# Designing a minibinder against a Nudix hydrolase domain-containing protein

The target is a Nudix hydrolase domain-containing protein from Actinomycetes.

Target sequence: MTDKHLVYCWIERDGQVLFLRRGPGVFLGGKWELPGGTVEPGEAHEAAAVREVAEETGLTVRLLGERSRTSWPDVDGRELTIHARIYTAEEQGRGEVVLNPAEHQEFTWIAPERVAGLDAAEHFRQQR

Starting binder: SAGSSSDLRELLEALVRLFRRFPGMPPRELRRQARRQIAKALFSRRARARFRRAVEARRRRASPPMARFLSDVIELAQ

Here is the predicted structure of the unmutated complex.
Amino acid sequence: MTDKHLVYCWIERDGQVLFLRRGPGVFLGGKWELPGGTVEPGEAHEAAAVREVAEETGLTVRLLGERSRTSWPDVDGRELTIHARIYTAEEQGRGEVVLNPAEHQEFTWIAPERVAGLDAAEHFRQQR
Amino acid sequence: SAGSSSDLRELLEALVRLFRRFPGMPPRELRRQARRQIAKALFSRRARARFRRAVEARRRRASPPMARFLSDVIELAQ
């Protein structure tokens, strides 16, 4: 079994970070998450991070560096490890966030100190 | 705490809603969106196998258009 690799971007605008809310028609609908997704076969992690931001928000970003890395075993068994990387990313220009309603219902720019209060997965809430 | 049968049911219902809410979505894009949801929810071969069984049960009572979509879902969850 090939391990799973997830990538996300921490994008700040005026001291606030972008979070997306999963749409009502997706798995775990209503949860907040950083822009991101699964690294595809043969794709570099950094390329996946930039691609996912563009697909989910329409924003173009440049990666500044890796912010954090977390891994955990698949809950169902011992077949694989899930790896998540969060990159700090900088917008190239200041574009309008445009969501795909099949994936996300809303977005917010939130102060980093308020992230811990979001209804989001623990690895997003533990940032700083 | 999630990875149970309730998670599998939630994923299945999410995919059913995807199909119903976006009837004008091109078939290629519909499959892409379904693949993305499956990838975010199911990581192991065992979880995928359990999910496929749940989808098969649902497909038996689905209308023909839904059954065709659920057949694609089974393939995507290999």

Every structure and binding effect described here is a computed prediction, and none has been measured.

1. Changing R to Y at position 17 of the binder flags a possible loss of affinity. The change replaces a flexible, positively charged side chain in the first helix with an aromatic ring. Neither version settles into a reliable position on the target, so there are no contacts to explain the drop. The starting sequence remains the working design.

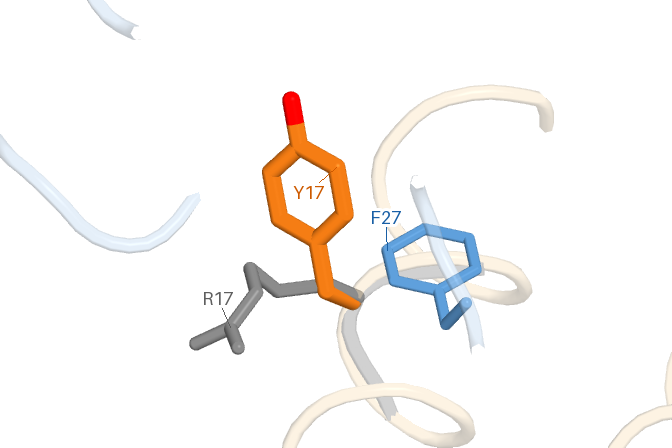
R to Y at position 17 near target F27, with the old binder laid onto the new pose, the old side chain in gray, the new one in orange and the target residue in blue. These views use one predicted model apiece and draw its polar contacts as dashes; the discussion ignores those that don't recur across predictions.

2. R to E at position 36, together with F to W at position 43, likely disfavors complex formation. The first change reverses a charge in the binder's second helix, and the second enlarges a ring in the loop that follows. The binder's placement is still uncertain, and the two effects cannot be separated. Neither change is kept.

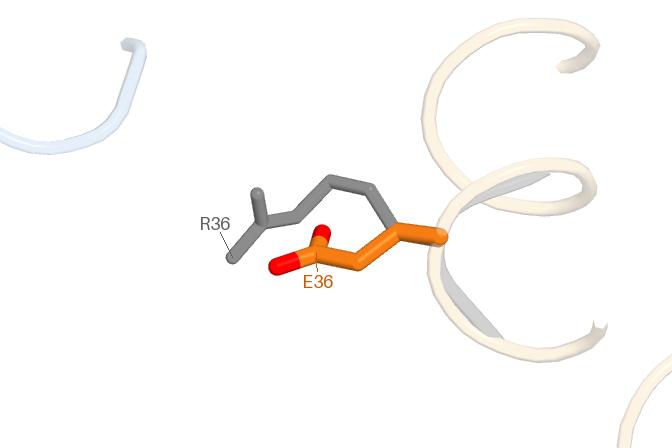
R to E at position 36, with the old binder laid onto the new pose and no target residue close enough to draw.

3. With Q to M at position 33 and R to M at position 36, predicted affinity decreases relative to the working design. Two polar side chains, about a turn apart on the second helix, become hydrophobic. Giving up their polar groups may be the cost, but there is no dependable model of the complex to check that against. Both changes are dropped.

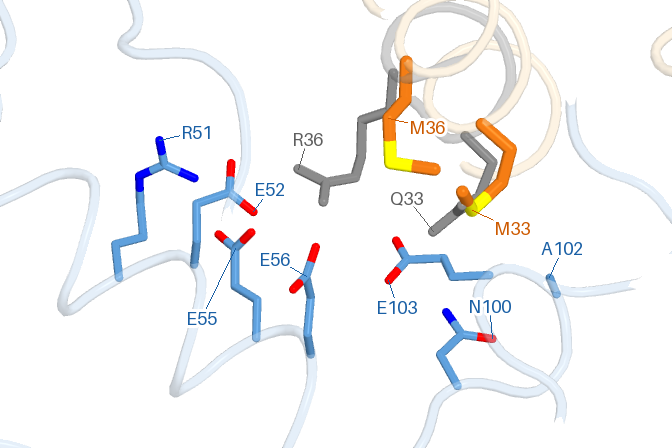
Q to M at position 33 and R to M at position 36, with target R51, E52, E55, E56, N100, A102 and E103.

4. The design with R to Y at position 36 is expected to lose affinity for the target. It has no clear way of docking either. This time the arginine is replaced on its own, which suggests it offers something that tyrosine cannot, perhaps its positive charge. The binder keeps R36.

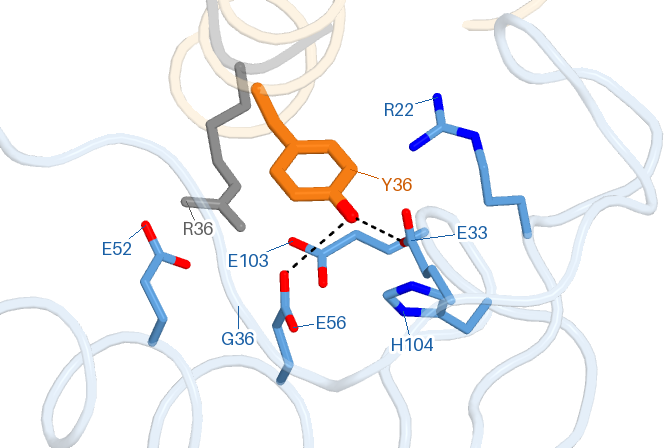
R to Y at position 36, with target R22, E33, G36, E52, E56, E103 and H104.

5. Carrying A to W at position 14, the binder is predicted to attach to the target less firmly. A methyl group on the first helix becomes the bulkiest side chain available. Tryptophan can bury a lot of surface when it has room, but here the binder still finds no convincing fit, and the reason for the loss stays open. The alanine is retained.

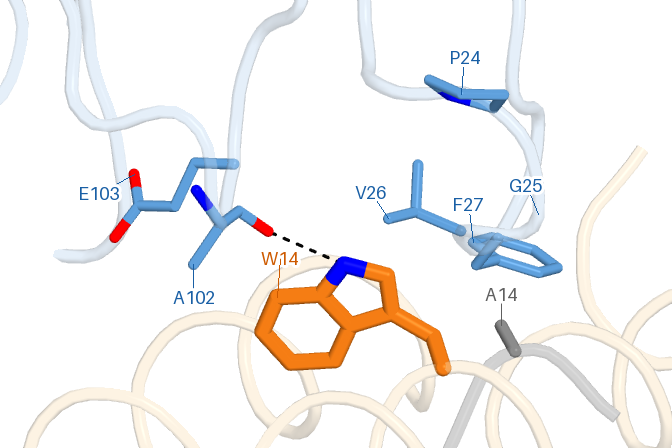
A to W at position 14, with target P24, G25, V26, F27, A102 and E103.

6. A to D at position 39 makes for a much stronger binder in the prediction. The design now takes up a well-defined position on the target, with D39, in its second helix, hydrogen bonding to target K4. That bond uses the binder's backbone, which alanine also has, so it does not explain the gain alone. One possibility is that a negative charge suits the neighborhood of the target's lysine, especially on a binder so rich in arginine. This becomes the working design.

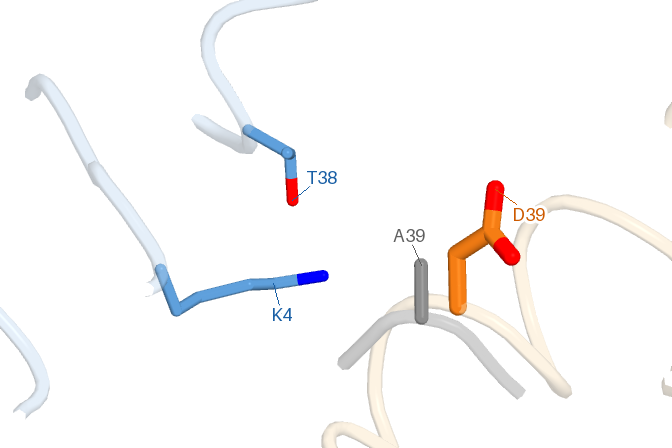
A to D at position 39, with target K4 and T38.

7. G to K at position 24 registers as possibly neutral for affinity. The position lies in the loop between the binder's first two helices, and neither residue keeps up any contact with the target. The long, charged side chain is probably accommodated in solvent. The change is not carried forward.

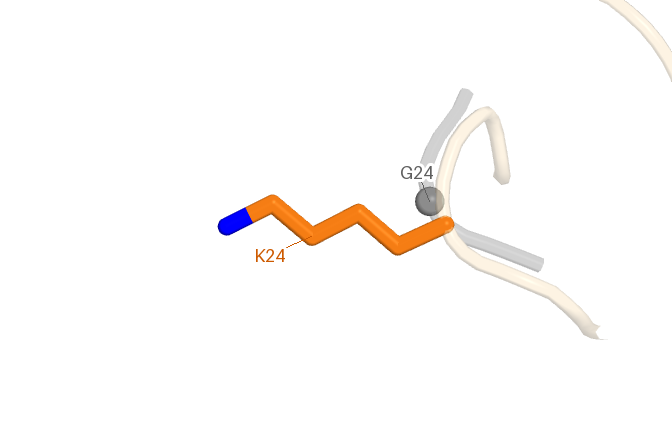
G to K at position 24, with no target residue close enough to draw.

8. D to S at position 7 likely leaves complex formation about the same. In the first helix, either side chain only grazes target F27. Elsewhere, binder Q37 gains a hydrogen bond to the backbone of target F27, binder Q33 loses its hydrogen bond and packing with target E103, and binder K40 loses a salt bridge to target E56. These shifts may roughly offset one another. The working design keeps D7.

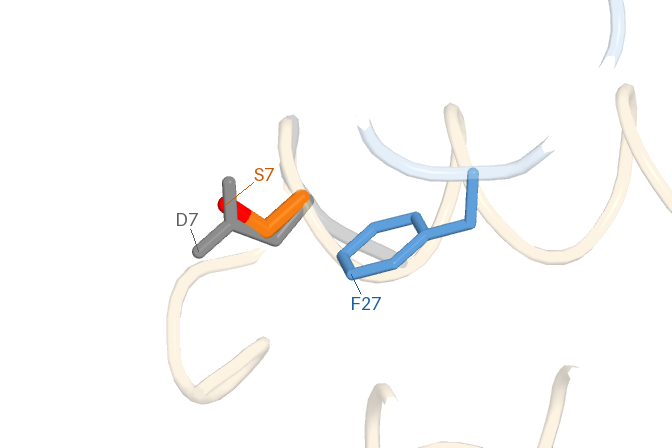
D to S at position 7, beside target F27.

9. With A to L at position 2 and D to W at position 39, computed affinity falls far below that of the working design. Beforehand, A2 in the binder's N-terminal tail rests against target F27, and the backbone of binder D39 bonds to target K4. Afterward, the binder cannot be placed reliably. Losing the aspartate is the natural suspect, given how much its arrival helped, but the leucine could also contribute. Both changes are discarded.

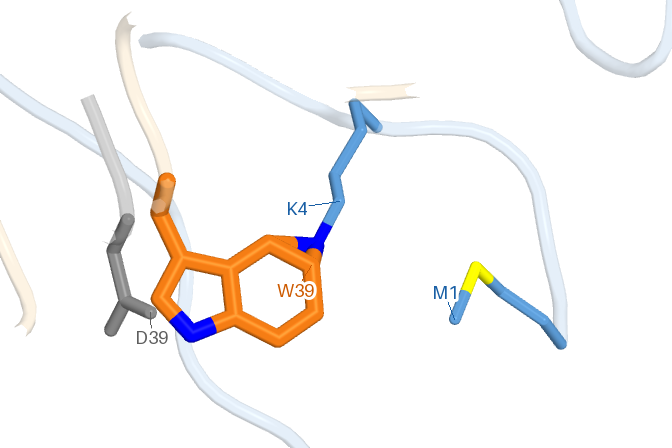
D to W at position 39, with target M1 and K4.

10. The design with R to Q at position 21 is expected to keep roughly the affinity of the working design. The arginine, late in the first helix, only brushes target G25, and the shorter, neutral glutamine makes no lasting contact. There seems to be little to lose here in this design. R21 stays in the binder.

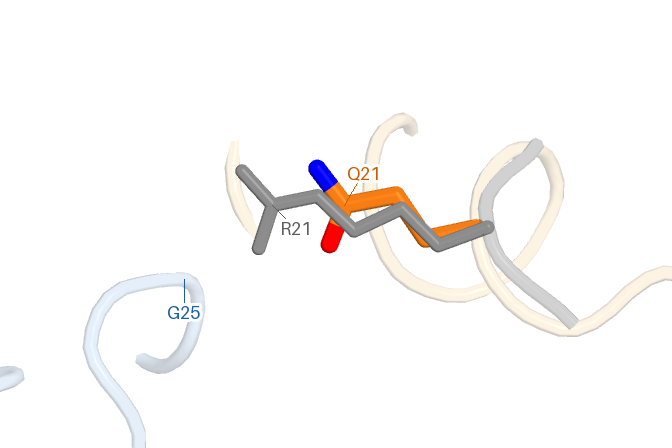
R to Q at position 21, near target G25.

11. Carrying Q to V at position 37, the binder is predicted to attach far less firmly. The glutamine extends from the second helix to lie against target V26, and with valine the complex loses its defined arrangement. A hydrophobic residue might seem a good partner for the target's valine. However, valine is shorter than glutamine, has no polar group and is less comfortable in a helix, and any of these could matter. The glutamine stays.

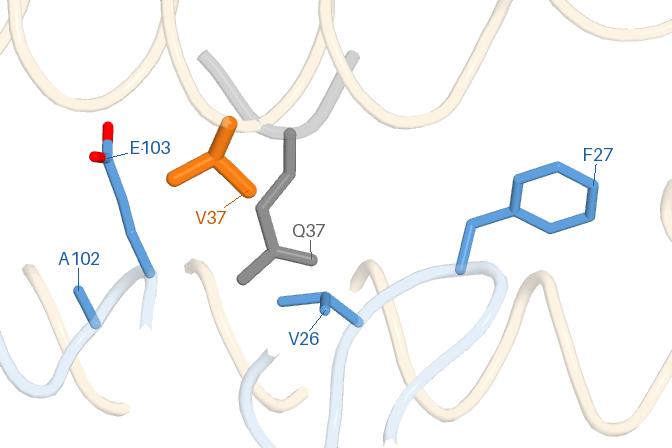
Q to V at position 37, with target V26, F27, A102 and E103.

12. F to L at position 43 leaves the design a stronger predicted binder. From the loop after the second helix, the phenylalanine presses against target K4, D74, L80 and I82, whereas leucine only skims target K4 and L80. Other contacts shift too. Binder A14 now meets target F27, binder Q37 hydrogen bonds to that residue's backbone, and binder K40 lies against target R22. The binder gives up hydrogen bonds from S1 to target D74 and from Q33 to target E103, along with the contact between its A2 and target F27. The smaller side chain may let the helices settle better around the target loop bearing F27. The leucine joins D39 in the working design.

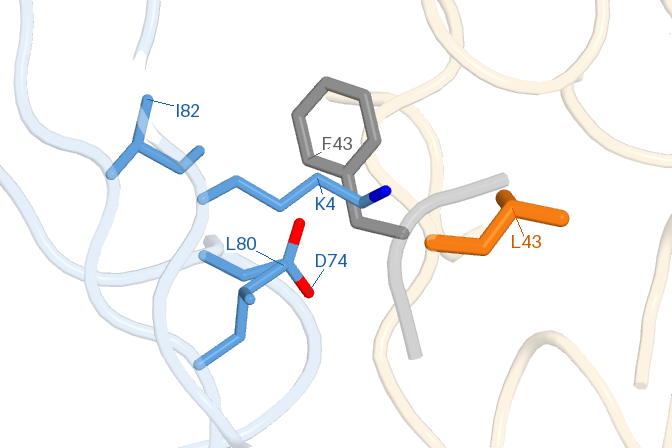
F to L at position 43, with target K4, D74, L80 and I82.

13. S to T at position 4, together with S to E at position 5, flags a possible gain in affinity. The two sit where the binder's tail enters its first helix, and neither has a lasting target contact before or after. Farther along, binder R21 gains a hydrogen bond to the backbone of target P24. Threonine can cap a helix and glutamate is favorable in its first turn, so the benefit may come from a steadier helix, though neither change can be credited alone. Both enter the working design.

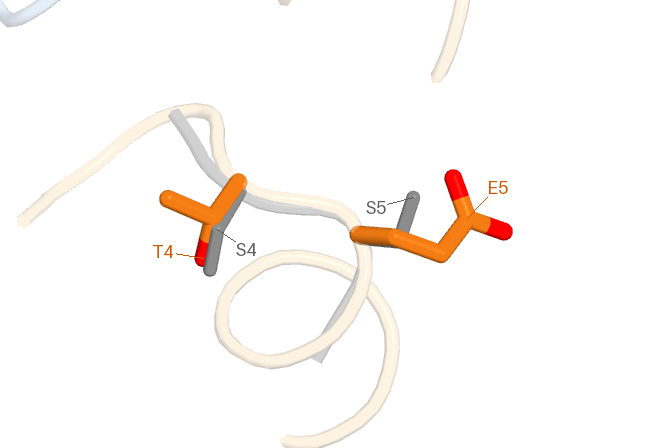
S to T at position 4 and S to E at position 5, with no target residue close enough to draw.

14. G to S at position 3 likely disfavors complex formation, and by a wide margin. The glycine, in the binder's tail, lightly touches target V75, while serine holds no contact. Binder R21 loses its bond to the backbone of target P24, and binder E29 gains a hydrogen bond to target N100. Glycine may allow a backbone shape that serine resists, but the contacts alone do not account for so large a drop. The glycine is kept.

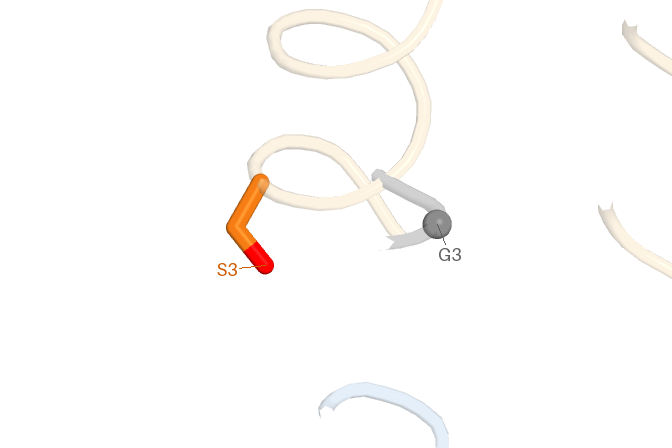
G to S at position 3, with the old binder laid onto the new pose and no target residue close enough to draw.

15. With A to R at position 54, modelled affinity decreases sharply relative to the working design. This position in the third helix has no steady contact with the target in either form. Binder D7 gains packing against target F27 and binder K40 gains a salt bridge to target E56, while the bond from binder R21 to target P24 is again lost. These small shifts offer no clear explanation. An extra positive charge in an arginine-rich helix might unsettle the binder itself. The change is dropped.

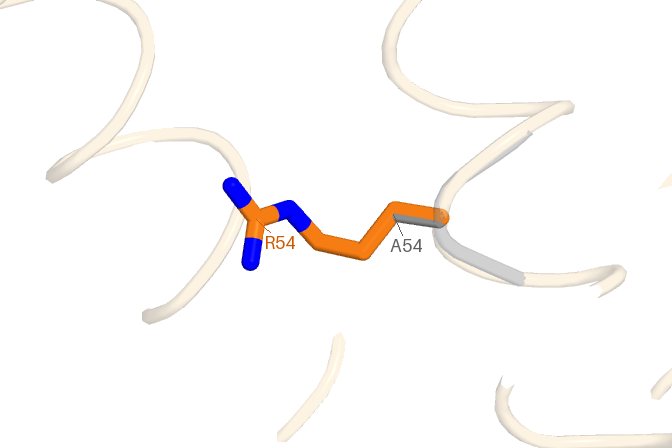
A to R at position 54, with no target residue close enough to draw.

16. R to Y at position 36, now made on the current working design, is expected to cost a great deal of affinity. Here the arginine forms salt bridges with target E52, E55, E56 and E103 and also rests against E103, despite the like charge of target R51 nearby. With tyrosine, no trustworthy docking remains. A neutral ring presumably cannot stand in for a positive charge among four glutamates, which fits the poorer showing of every earlier design that replaced this residue. The arginine is retained.

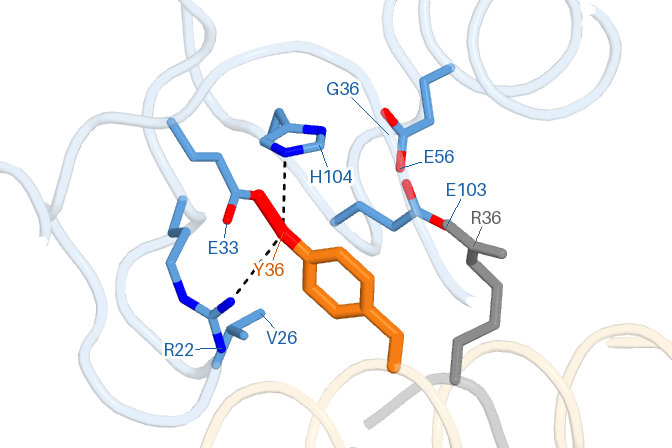
R to Y at position 36, with target R22, V26, E33, G36, E56, E103 and H104.

17. Carrying G to Y at position 3 and L to R at position 42, the binder is predicted to hold the target much less firmly. The glycine makes only glancing contact with target V75, while the leucine, in the loop after the second helix, nestles against target K4, L6 and I82. The changed binder has no reliable placement. Arginine would bring a positive charge to a largely hydrophobic patch beside a lysine, a plausible mismatch. Yet replacing the glycine alone was very costly in design 14, so either change could be responsible. Neither is kept.

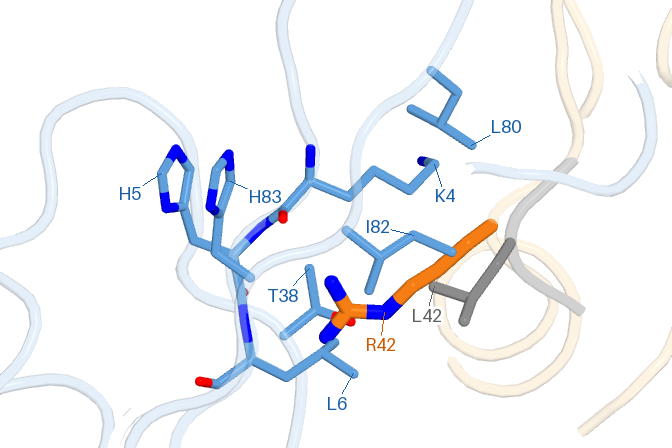
L to R at position 42, with the variant laid onto the earlier design's pose beside target K4, H5, L6, T38, L80, I82 and H83.

18. Q to V at position 37, repeated on the current working design, leaves a far weaker binder by prediction. The glutamine now both lies against target V26 and hydrogen bonds to the backbone of target F27. Valine's side chain cannot form such a bond, and the binder again loses its defined position. Since the same change also fares badly in design 11, whose parent lacks that bond, reach or helix preference probably matters as well. The working design stands.

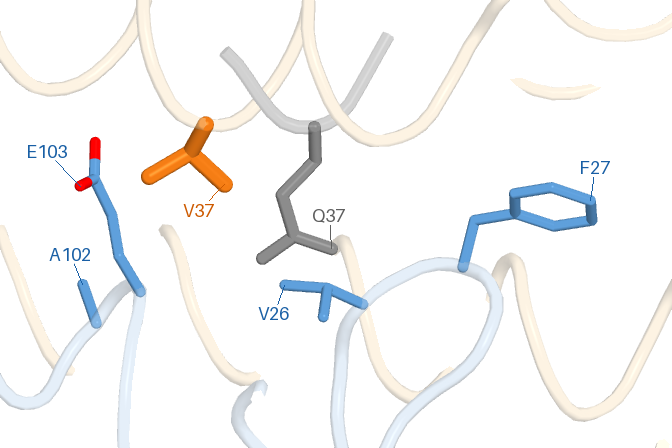
Q to V at position 37, with target V26, F27, A102 and E103.

The best overall is design 13, which carries S to T at position 4, S to E at position 5, A to D at position 39 and F to L at position 43. It is predicted to bind far better than the starting sequence, and its interface is modelled with confidence.

Final binder: SAGTESDLRELLEALVRLFRRFPGMPPRELRRQARRQIDKALLSRRARARFRRAVEARRRRASPPMARFLSDVIELAQ

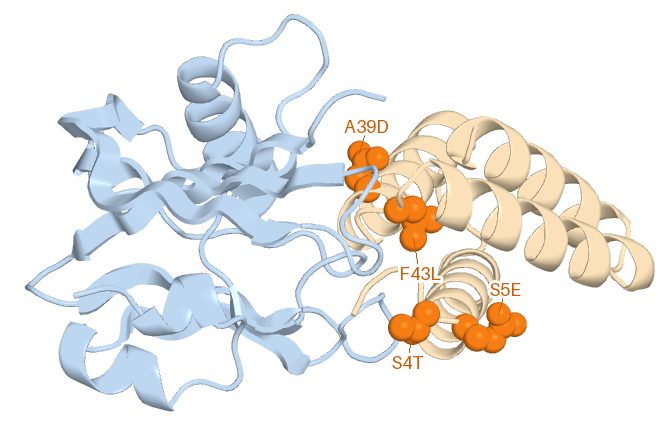
The whole final complex, with the target in pale blue, the binder in pale orange and the side chains that differ from the start as orange spheres.

The predictions favor a binder that brings positive charge to the target's acidic cluster of E52, E55, E56 and E103. Binder R36 reaches all four, and binder R32 adds a salt bridge to target E55. Nearby, binder K40 pairs with target E33, while binder F22 and Q33 rest against target A102. Among these binder residues, only R36 is tested by a change of its own.

They also favor a close fit around the target loop from P24 to L28. Binder E10, L11, A14, K40 and A41 surround target F27, and the long polar side chains of binder E10, R17, R21 and Q37 hydrogen bond to the loop's backbone. Position 37 strongly prefers glutamine to valine. In the starting design, positions 14 and 17 do better with alanine and arginine than with the aromatic residues tried.

At the target patch of K4, L6, L80 and I82, the favored binder has leucine at position 42 for hydrophobic packing and leucine in preference to phenylalanine at 43. Aspartate at 39 brings the largest predicted gain, although it holds no steady contact in the final complex. Binder R45 and R46 extend the interface, with R45 against target M1 and R46 forming salt bridges to target D76 and E79.

The predictions argue against removing the binder's positive charge at 36 or putting valine at 37 and, less certainly, against tryptophan at 39 or arginine at 42. Away from the main contacts, they favor glycine at 3, threonine and glutamate together at 4 and 5, and alanine at 54, so a position with little or no target contact should not be assumed free to change.